# Nanobody variants against a bacterial NADP oxidoreductase

The target is a bacterial NADP oxidoreductase: MESLWVAEKLGRPIAKAWNSIGSDSLAKLGTPPGTKGRIALSFAANREEDREITARLIDETGFDAYFAGPLEDSWRQQPGNPAYCSDYPIEELPAKLAAANRVRAPRLRDLGAMIFAERAGDPKTNPDSEFGVKLNRLLTS

The starting nanobody, numbered sequentially along its chain, is: QLQLVESGGGLVQAGGSMRLSCAASRNVIDYVMGWHRQAPGKQRELVAKILHELILYADSVKGRFTISRDNTKNTVYLQMNSLKVEDTAVYYCAAFDYSDRQFYWGQGTQVTVSS

In silico complex, binder last:
Amino acid sequence: MESLWVAEKLGRPIAKAWNSIGSDSLAKLGTPPGTKGRIALSFAANREEDREITARLIDETGFDAYFAGPLEDSWRQQPGNPAYCSDYPIEELPAKLAAANRVRAPRLRDLGAMIFAERAGDPKTNPDSEFGVKLNRLLTS
Amino acid sequence: QLQLVESGGGLVQAGGSMRLSCAASRNVIDYVMGWHRQAPGKQRELVAKILHELILYADSVKGRFTISRDNTKNTVYLQMNSLKVEDTAVYYCAAFDYSDRQFYWGQGTQVTVSS
Repeated sequence: MESLWVAEKLGRPIAKAWNSIGSDSLAKLGTPPGTKGRIALSFAANREEDREITARLIDETGFDAYFAGPLEDSWRQQPGNPAYCSDYPIEELPAKLAAANRVRAPRLRDLGAMIFAERAGDPKTNPDSEFGVKLNRLLTS
Repeated sequence: QLQLVESGGGLVQAGGSMRLSCAASRNVIDYVMGWHRQAPGKQRELVAKILHELILYADSVKGRFTISRDNTKNTVYLQMNSLKVEDTAVYYCAAFDYSDRQFYWGQGTQVTVSS
């Protein structure tokens, strides 16, 4: 759901983007280029042409684009890693991607899912995007 | 679209046991699966939830109810022992997918505990 294959949108070779931002943040938090604190989204692609097109599409949706490497490294932006749904700006995002941990991420994802599900469905405690960002940052701190 | 179908509810005498089942229309191994219940005039409340080896129970059912799952059948169970009149409710199966932040609900099955 949160991940989009650029090939599906362009009818062209595959790139992977938008899987590290929550749907609420994606819908509401885009800002113009040059805005201080603009949220950065990492993406992966194997071809330079796909990299350039994907970065432009990310910018057009209101986010700074950070090329995080080939598709085989896209696991760094998956749930349980520091970059996932944490709304970091471009200045911080590269370090968060570098801190990804393939071994720990599945456990952190599961703990996050259980905590999030505990609050969902109750109007008094139903999580918003701010809660999700805080939770992901805490889990991967 | 994920679909959830509950079964196994009905009438049972206090002190008795009952097992609820929830069949999912596709693989839910990475979903937080759970049971919630809603008694007449009350808000829906969590009963139990499970994700992989992580299990959580509401205090009111701990020690009496057991949640389990069979991933080869895409099915989640709630074994309810030592039932009390206050356990009377509609029981709903729930699934939560963390990656898209979506809850999915079944239509519910009535459990009635008579004294």

All structures and outcomes here are computed predictions, unconfirmed by experiment.

## 1. p.Ile50Pro

The p.Ile50Pro design is predicted to bind far more weakly than the starting nanobody, which remains the current lead. Binder Ile50, in CDR2, has no steady target contact, yet the proline variant cannot be placed reliably. Proline may distort the backbone that positions its contacting neighbours, Lys49 and Leu51.

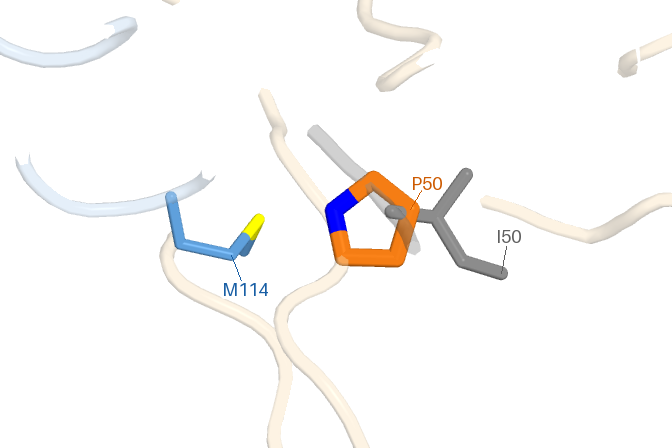
The p.Ile50Pro design overlaid on the earlier pose near target Met114, with the old side chain gray, the new orange and target residues blue. Throughout, dashed lines are the polar contacts of just the one model drawn; only those that persist from model to model count as bonds in the text.

## 2. p.Asp30Arg

Following p.Asp30Arg, predicted binding is greatly reduced. Binder Asp30, in CDR1, only grazes target Arg109, and with arginine no convincing complex emerges. Repulsion between the two positive side chains is a plausible cause.

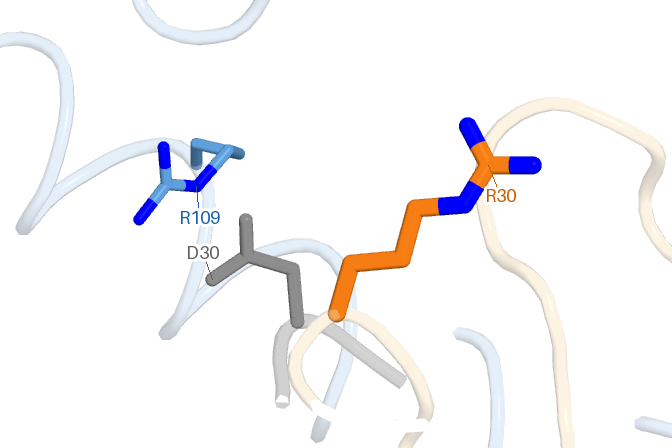
The p.Asp30Arg replacement beside target Arg109.

## 3. p.Tyr98Val

With p.Tyr98Val in place, predicted binding rises, and this design becomes the current lead. In CDR3, tyrosine lies against the target helix at Gly112, Ala113 and Phe116. Valine keeps the latter two contacts, while binder Arg101 gains one with target Asp128. The smaller side chain may let this version of the loop settle better.

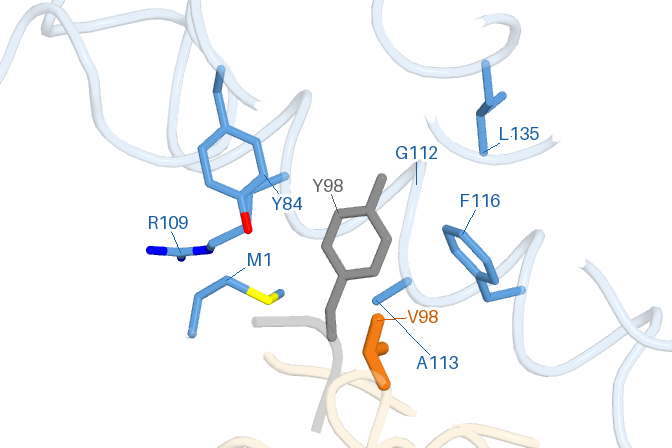
The p.Tyr98Val replacement with target Gly112, Ala113 and Phe116.

## 4. p.His52Lys

Modelled binding, given p.His52Lys, drops sharply. Binder His52, in CDR2, rests against target Asp110 and hydrogen-bonds to it, whereas the lysine design has no dependable placement. Although lysine complements aspartate in charge, it probably cannot reproduce the ring's geometry.

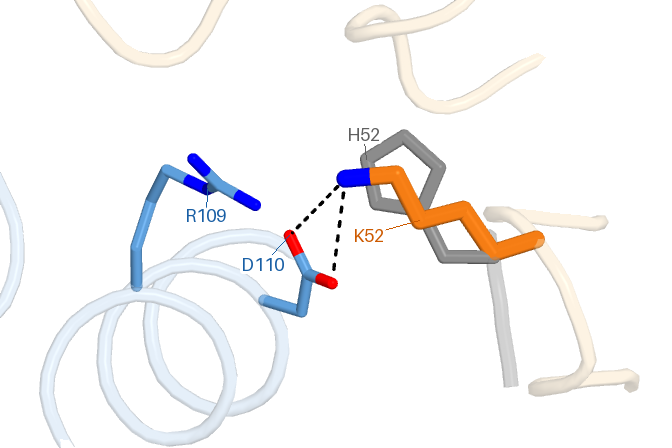
The p.His52Lys replacement near target Arg109 and Asp110.

## 5. p.Val98Met/p.Arg101Tyr/p.Phe103Ser

Applied to the current lead, p.Val98Met/p.Arg101Tyr/p.Phe103Ser is predicted to be highly detrimental. Beforehand, binder Val98 touches target Ala113 and Phe116, binder Arg101 hydrogen-bonds to the backbone of target Pro127, and binder Phe103 covers target Ala117 and Ala120. Afterwards, the binding mode is uncertain. Lost nonpolar packing may contribute, but no single replacement can be blamed.

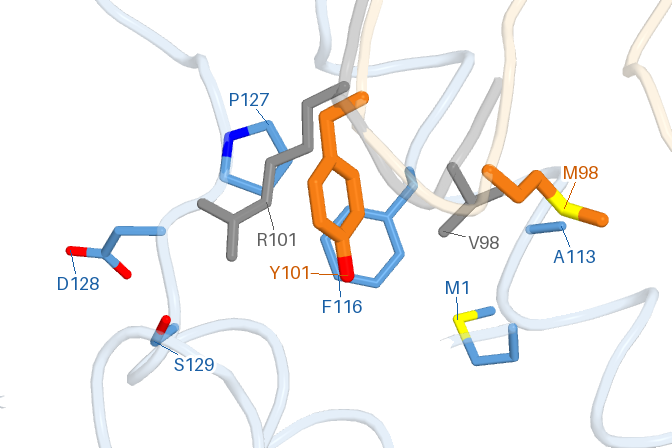
The p.Arg101Tyr and p.Val98Met replacements overlaid on the earlier pose, with target Ala113, Phe116, Pro127 and Asp128.

## 6. p.Lys49Asn/p.Arg101His/p.Phe103Ile

The computed interface for p.Lys49Asn/p.Arg101His/p.Phe103Ile is likely worse than the current lead's. Binder Asn49 still touches target Met114, but lacks lysine's hydrogen bond to that residue's backbone and its salt bridge to target Glu118. Binder His101 trades target Pro127 and Asp128 for Phe116, and binder Ile103 keeps target Ala120 but loses Ala117. Together, these losses apparently outweigh a new contact between binder Trp105 and target Gly121.

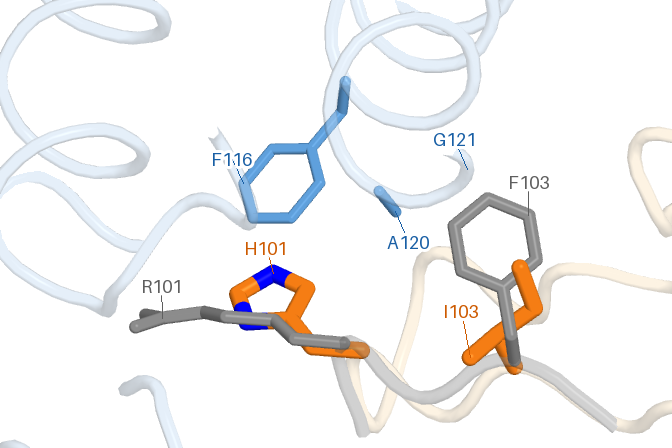
The p.Arg101His and p.Phe103Ile replacements near target Phe116, Ala120 and Gly121, with the old binder overlaid on the new pose.

## 7. p.Phe96Tyr/p.Ser99Asp/p.Arg101Leu

The p.Phe96Tyr/p.Ser99Asp/p.Arg101Leu design is predicted to bind about as well as the current lead and is not kept. Binder Tyr96, like phenylalanine, contacts target Phe116, Ala117 and Ala120, while binder position 99 stays unengaged. Binder Leu101 meets target Phe116 but gives up arginine's contacts with target Pro127 and Asp128. These CDR3 replacements could each be neutral, or could cancel out.

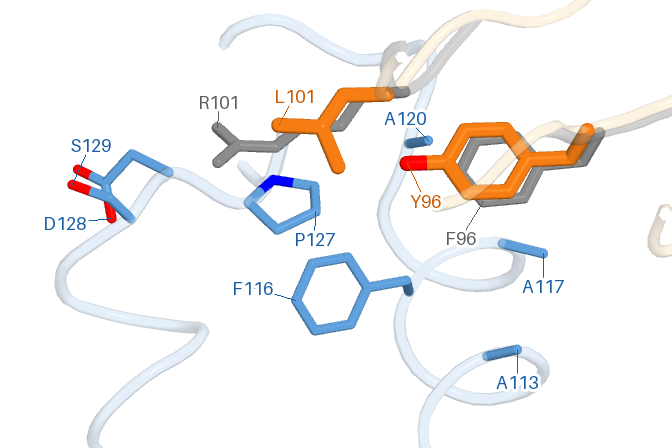
The p.Phe96Tyr and p.Arg101Leu replacements with target Phe116, Ala117, Ala120, Pro127 and Asp128.

## 8. p.Phe96Tyr

Following p.Phe96Tyr alone, predicted binding is enhanced, giving a new current lead. The ring still sits on target Phe116, Ala117 and Ala120, and binder Arg101 gains a salt bridge to target Asp24. The added hydroxyl has no evident partner, so its benefit may be indirect.

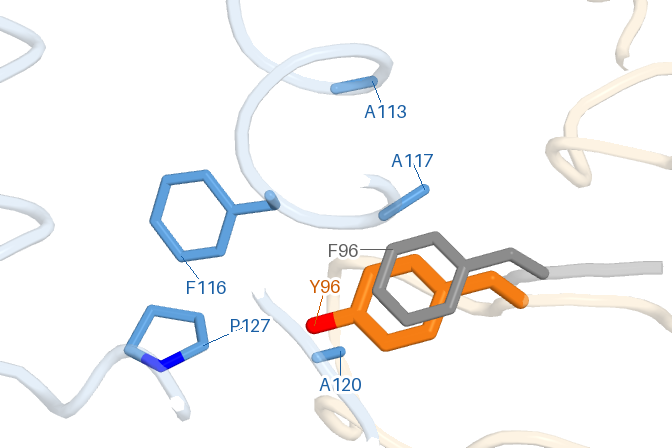
The p.Phe96Tyr replacement against target Phe116, Ala117 and Ala120.

## 9. p.Ser99Asp

With p.Ser99Asp in place, predicted binding stays roughly level, and the current lead keeps serine. Either residue merely brushes target Met1, and binder Phe103 loses a contact with target Gly121. Since aspartate is tolerated, p.Arg101Leu probably offsets the benefit of Tyr96 in design 7.

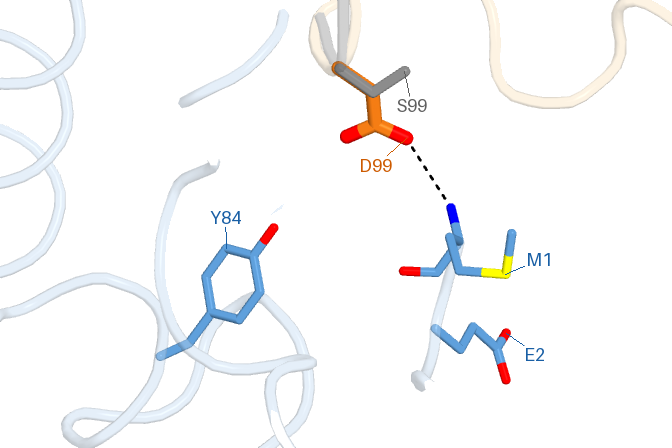
The p.Ser99Asp replacement near target Met1, Glu2 and Tyr84.

## 10. p.Val98Tyr

Expected binding, given p.Val98Tyr, drops steeply. Despite its size, tyrosine reaches only target Ala113 and Phe116, as valine does. Binder Arg101 loses target Asp24 and Asp128, and binder Glu53 comes close to the similarly charged target Asp110. The ring seems to disturb the fit without adding packing.

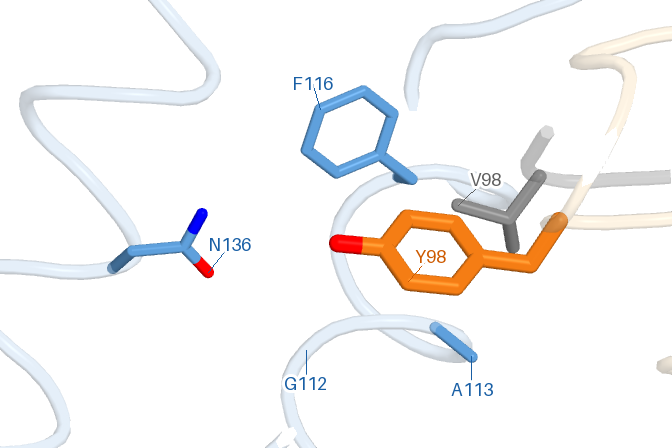
The p.Val98Tyr replacement with target Gly112, Ala113 and Phe116.

## 11. p.Val98Tyr/p.Ser99Asp/p.Asp100Asn

The combination p.Val98Tyr/p.Ser99Asp/p.Asp100Asn is predicted to benefit binding and becomes the current lead. Binder Tyr98 adds target Arg109 and Gly112 to valine's contacts. Binder Asp99 forms a salt bridge with target Arg109 and a backbone-to-backbone hydrogen bond with target Met1. Binder Asn100 skims target Glu2, whereas aspartate had no steady partner. Binder Arg101 exchanges target Asp24 and Asp128 for a hydrogen bond to target Tyr84.

Neither of the first two replacements helps alone, suggesting cooperation. Removing the neighbouring negative charge may help Asp99 engage, but p.Asp100Asn is not tested separately.

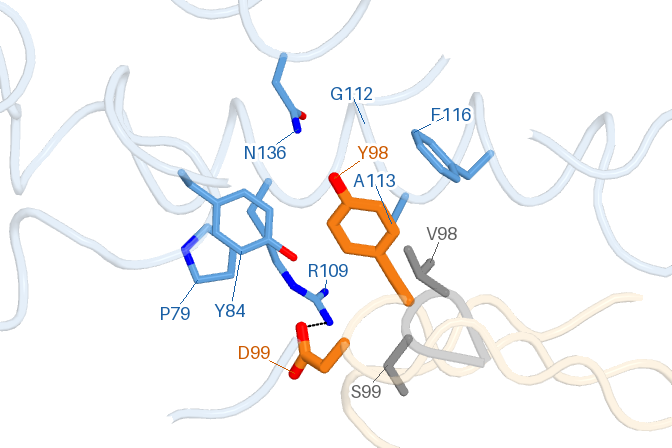
The p.Val98Tyr and p.Ser99Asp replacements with target Tyr84, Arg109, Gly112, Ala113 and Phe116.

## 12. p.Asp30Pro/p.Leu51Ile/p.Leu56Ile

The modelled interface for p.Asp30Pro/p.Leu51Ile/p.Leu56Ile is likely far poorer than the current lead's. In the lead, binder Asp30 makes a backbone hydrogen bond with target Arg109, binder Leu51 lies on target Asp110 and Met114, and binder Leu56 just reaches that methionine. The variant finds no reliable orientation. Proline's restricted backbone or isoleucine's branching could be responsible.

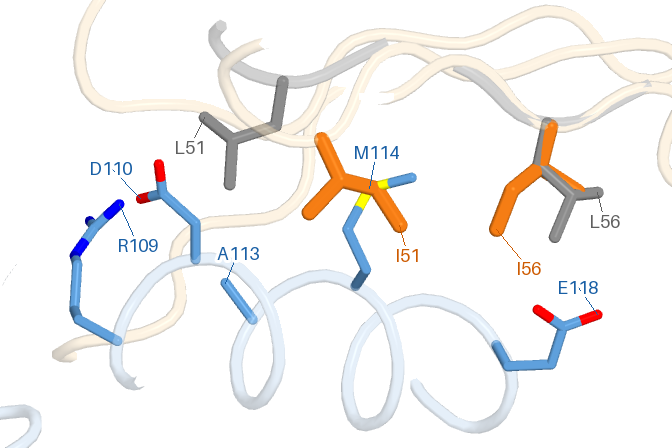
The p.Leu51Ile and p.Leu56Ile replacements overlaid on the earlier pose, near target Asp110 and Met114.

## 13. p.Tyr98Gln

The p.Tyr98Gln design is predicted to bind more weakly than the current lead. Glutamine retains target Ala113 but loses Arg109, Gly112 and Phe116, and binder Arg101 no longer bonds to target Tyr84. A flexible polar side chain presumably covers this helix less well than a ring.

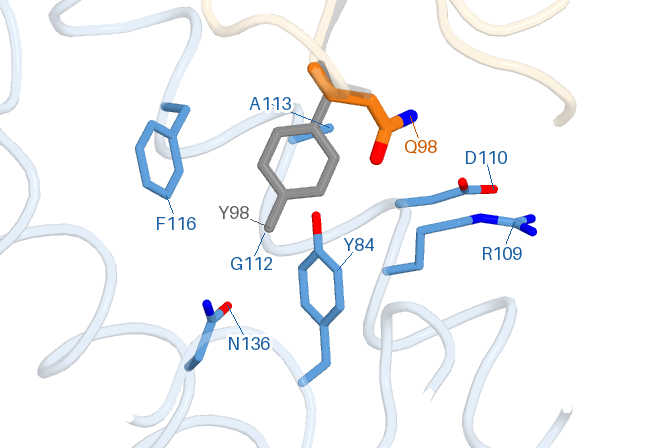
The p.Tyr98Gln replacement with target Tyr84, Arg109, Gly112, Ala113 and Phe116.

## 14. p.Val32Ile/p.Leu56Pro/p.Asn100Thr

Following p.Val32Ile/p.Leu56Pro/p.Asn100Thr, computed binding is much reduced, with no well-defined complex. In the current lead, binder Val32 in CDR1 nestles against target Ala113, Met114 and Ala117, while binder Leu56 and Asn100 are peripheral. Isoleucine might crowd the helix, or proline might deform CDR2, but the effects cannot be separated.

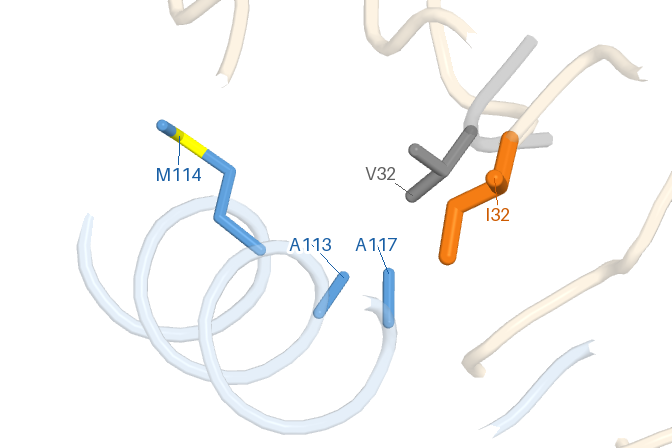
The p.Val32Ile replacement against target Ala113, Met114 and Ala117.

## 15. p.Tyr98Val

With p.Tyr98Val in the current lead, predicted binding falls. Valine keeps target Ala113 and Phe116 but loses Arg109 and Gly112, and binder Arg101 leaves target Tyr84 for Asp128. The same replacement helps in design 3, so the preference evidently depends on the surrounding loop.

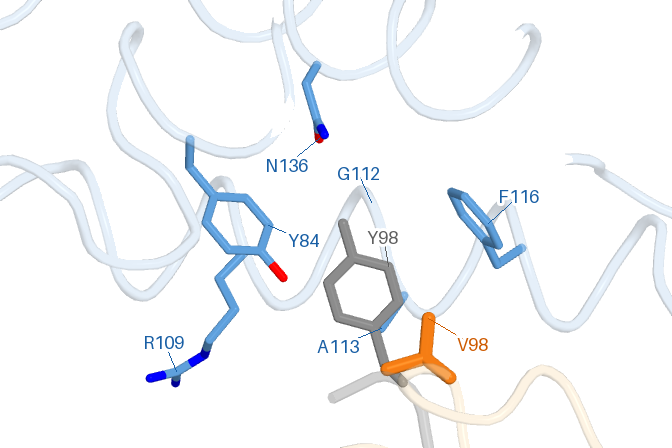
The p.Tyr98Val replacement with target Tyr84, Arg109, Gly112, Ala113 and Phe116.

## What the target favors

Design 11 is the best overall, with far better predicted binding than the start and a moderately confident interface. Its net change is p.Phe96Tyr/p.Ser99Asp/p.Asp100Asn.

Its sequence is: QLQLVESGGGLVQAGGSMRLSCAASRNVIDYVMGWHRQAPGKQRELVAKILHELILYADSVKGRFTISRDNTKNTVYLQMNSLKVEDTAVYYCAAYDYDNRQFYWGQGTQVTVSS

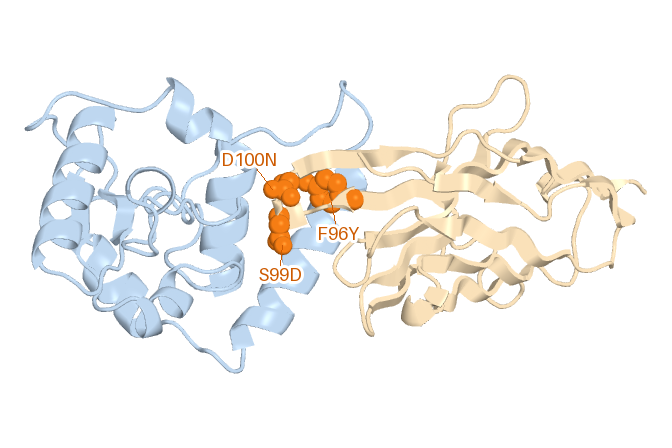
The final complex, with the target pale blue, the binder pale orange and side chains differing from the start as orange spheres.

The predictions favor nonpolar coverage of the target helix from Arg109 to Glu118. Binder Val32, Leu51 and Leu54 surround target Met114, while the binder's aromatic Tyr96 and Phe103 cover target Phe116, Ala117, Ala120 and Gly121. Polar anchors flank this patch: binder Lys49, His52, Asp99 and Arg101 pair with target Glu118, Asp110, Arg109 and Tyr84, respectively.

At binder position 98, the predictions favor tyrosine alongside Asp99 and Asn100, but valine alongside Ser99 and Asp100. They disfavor proline at binder position 50, arginine at 30, lysine at 52 and glutamine at 98, as well as the tested combinations that introduce other prolines or replace Arg101 and Phe103 together.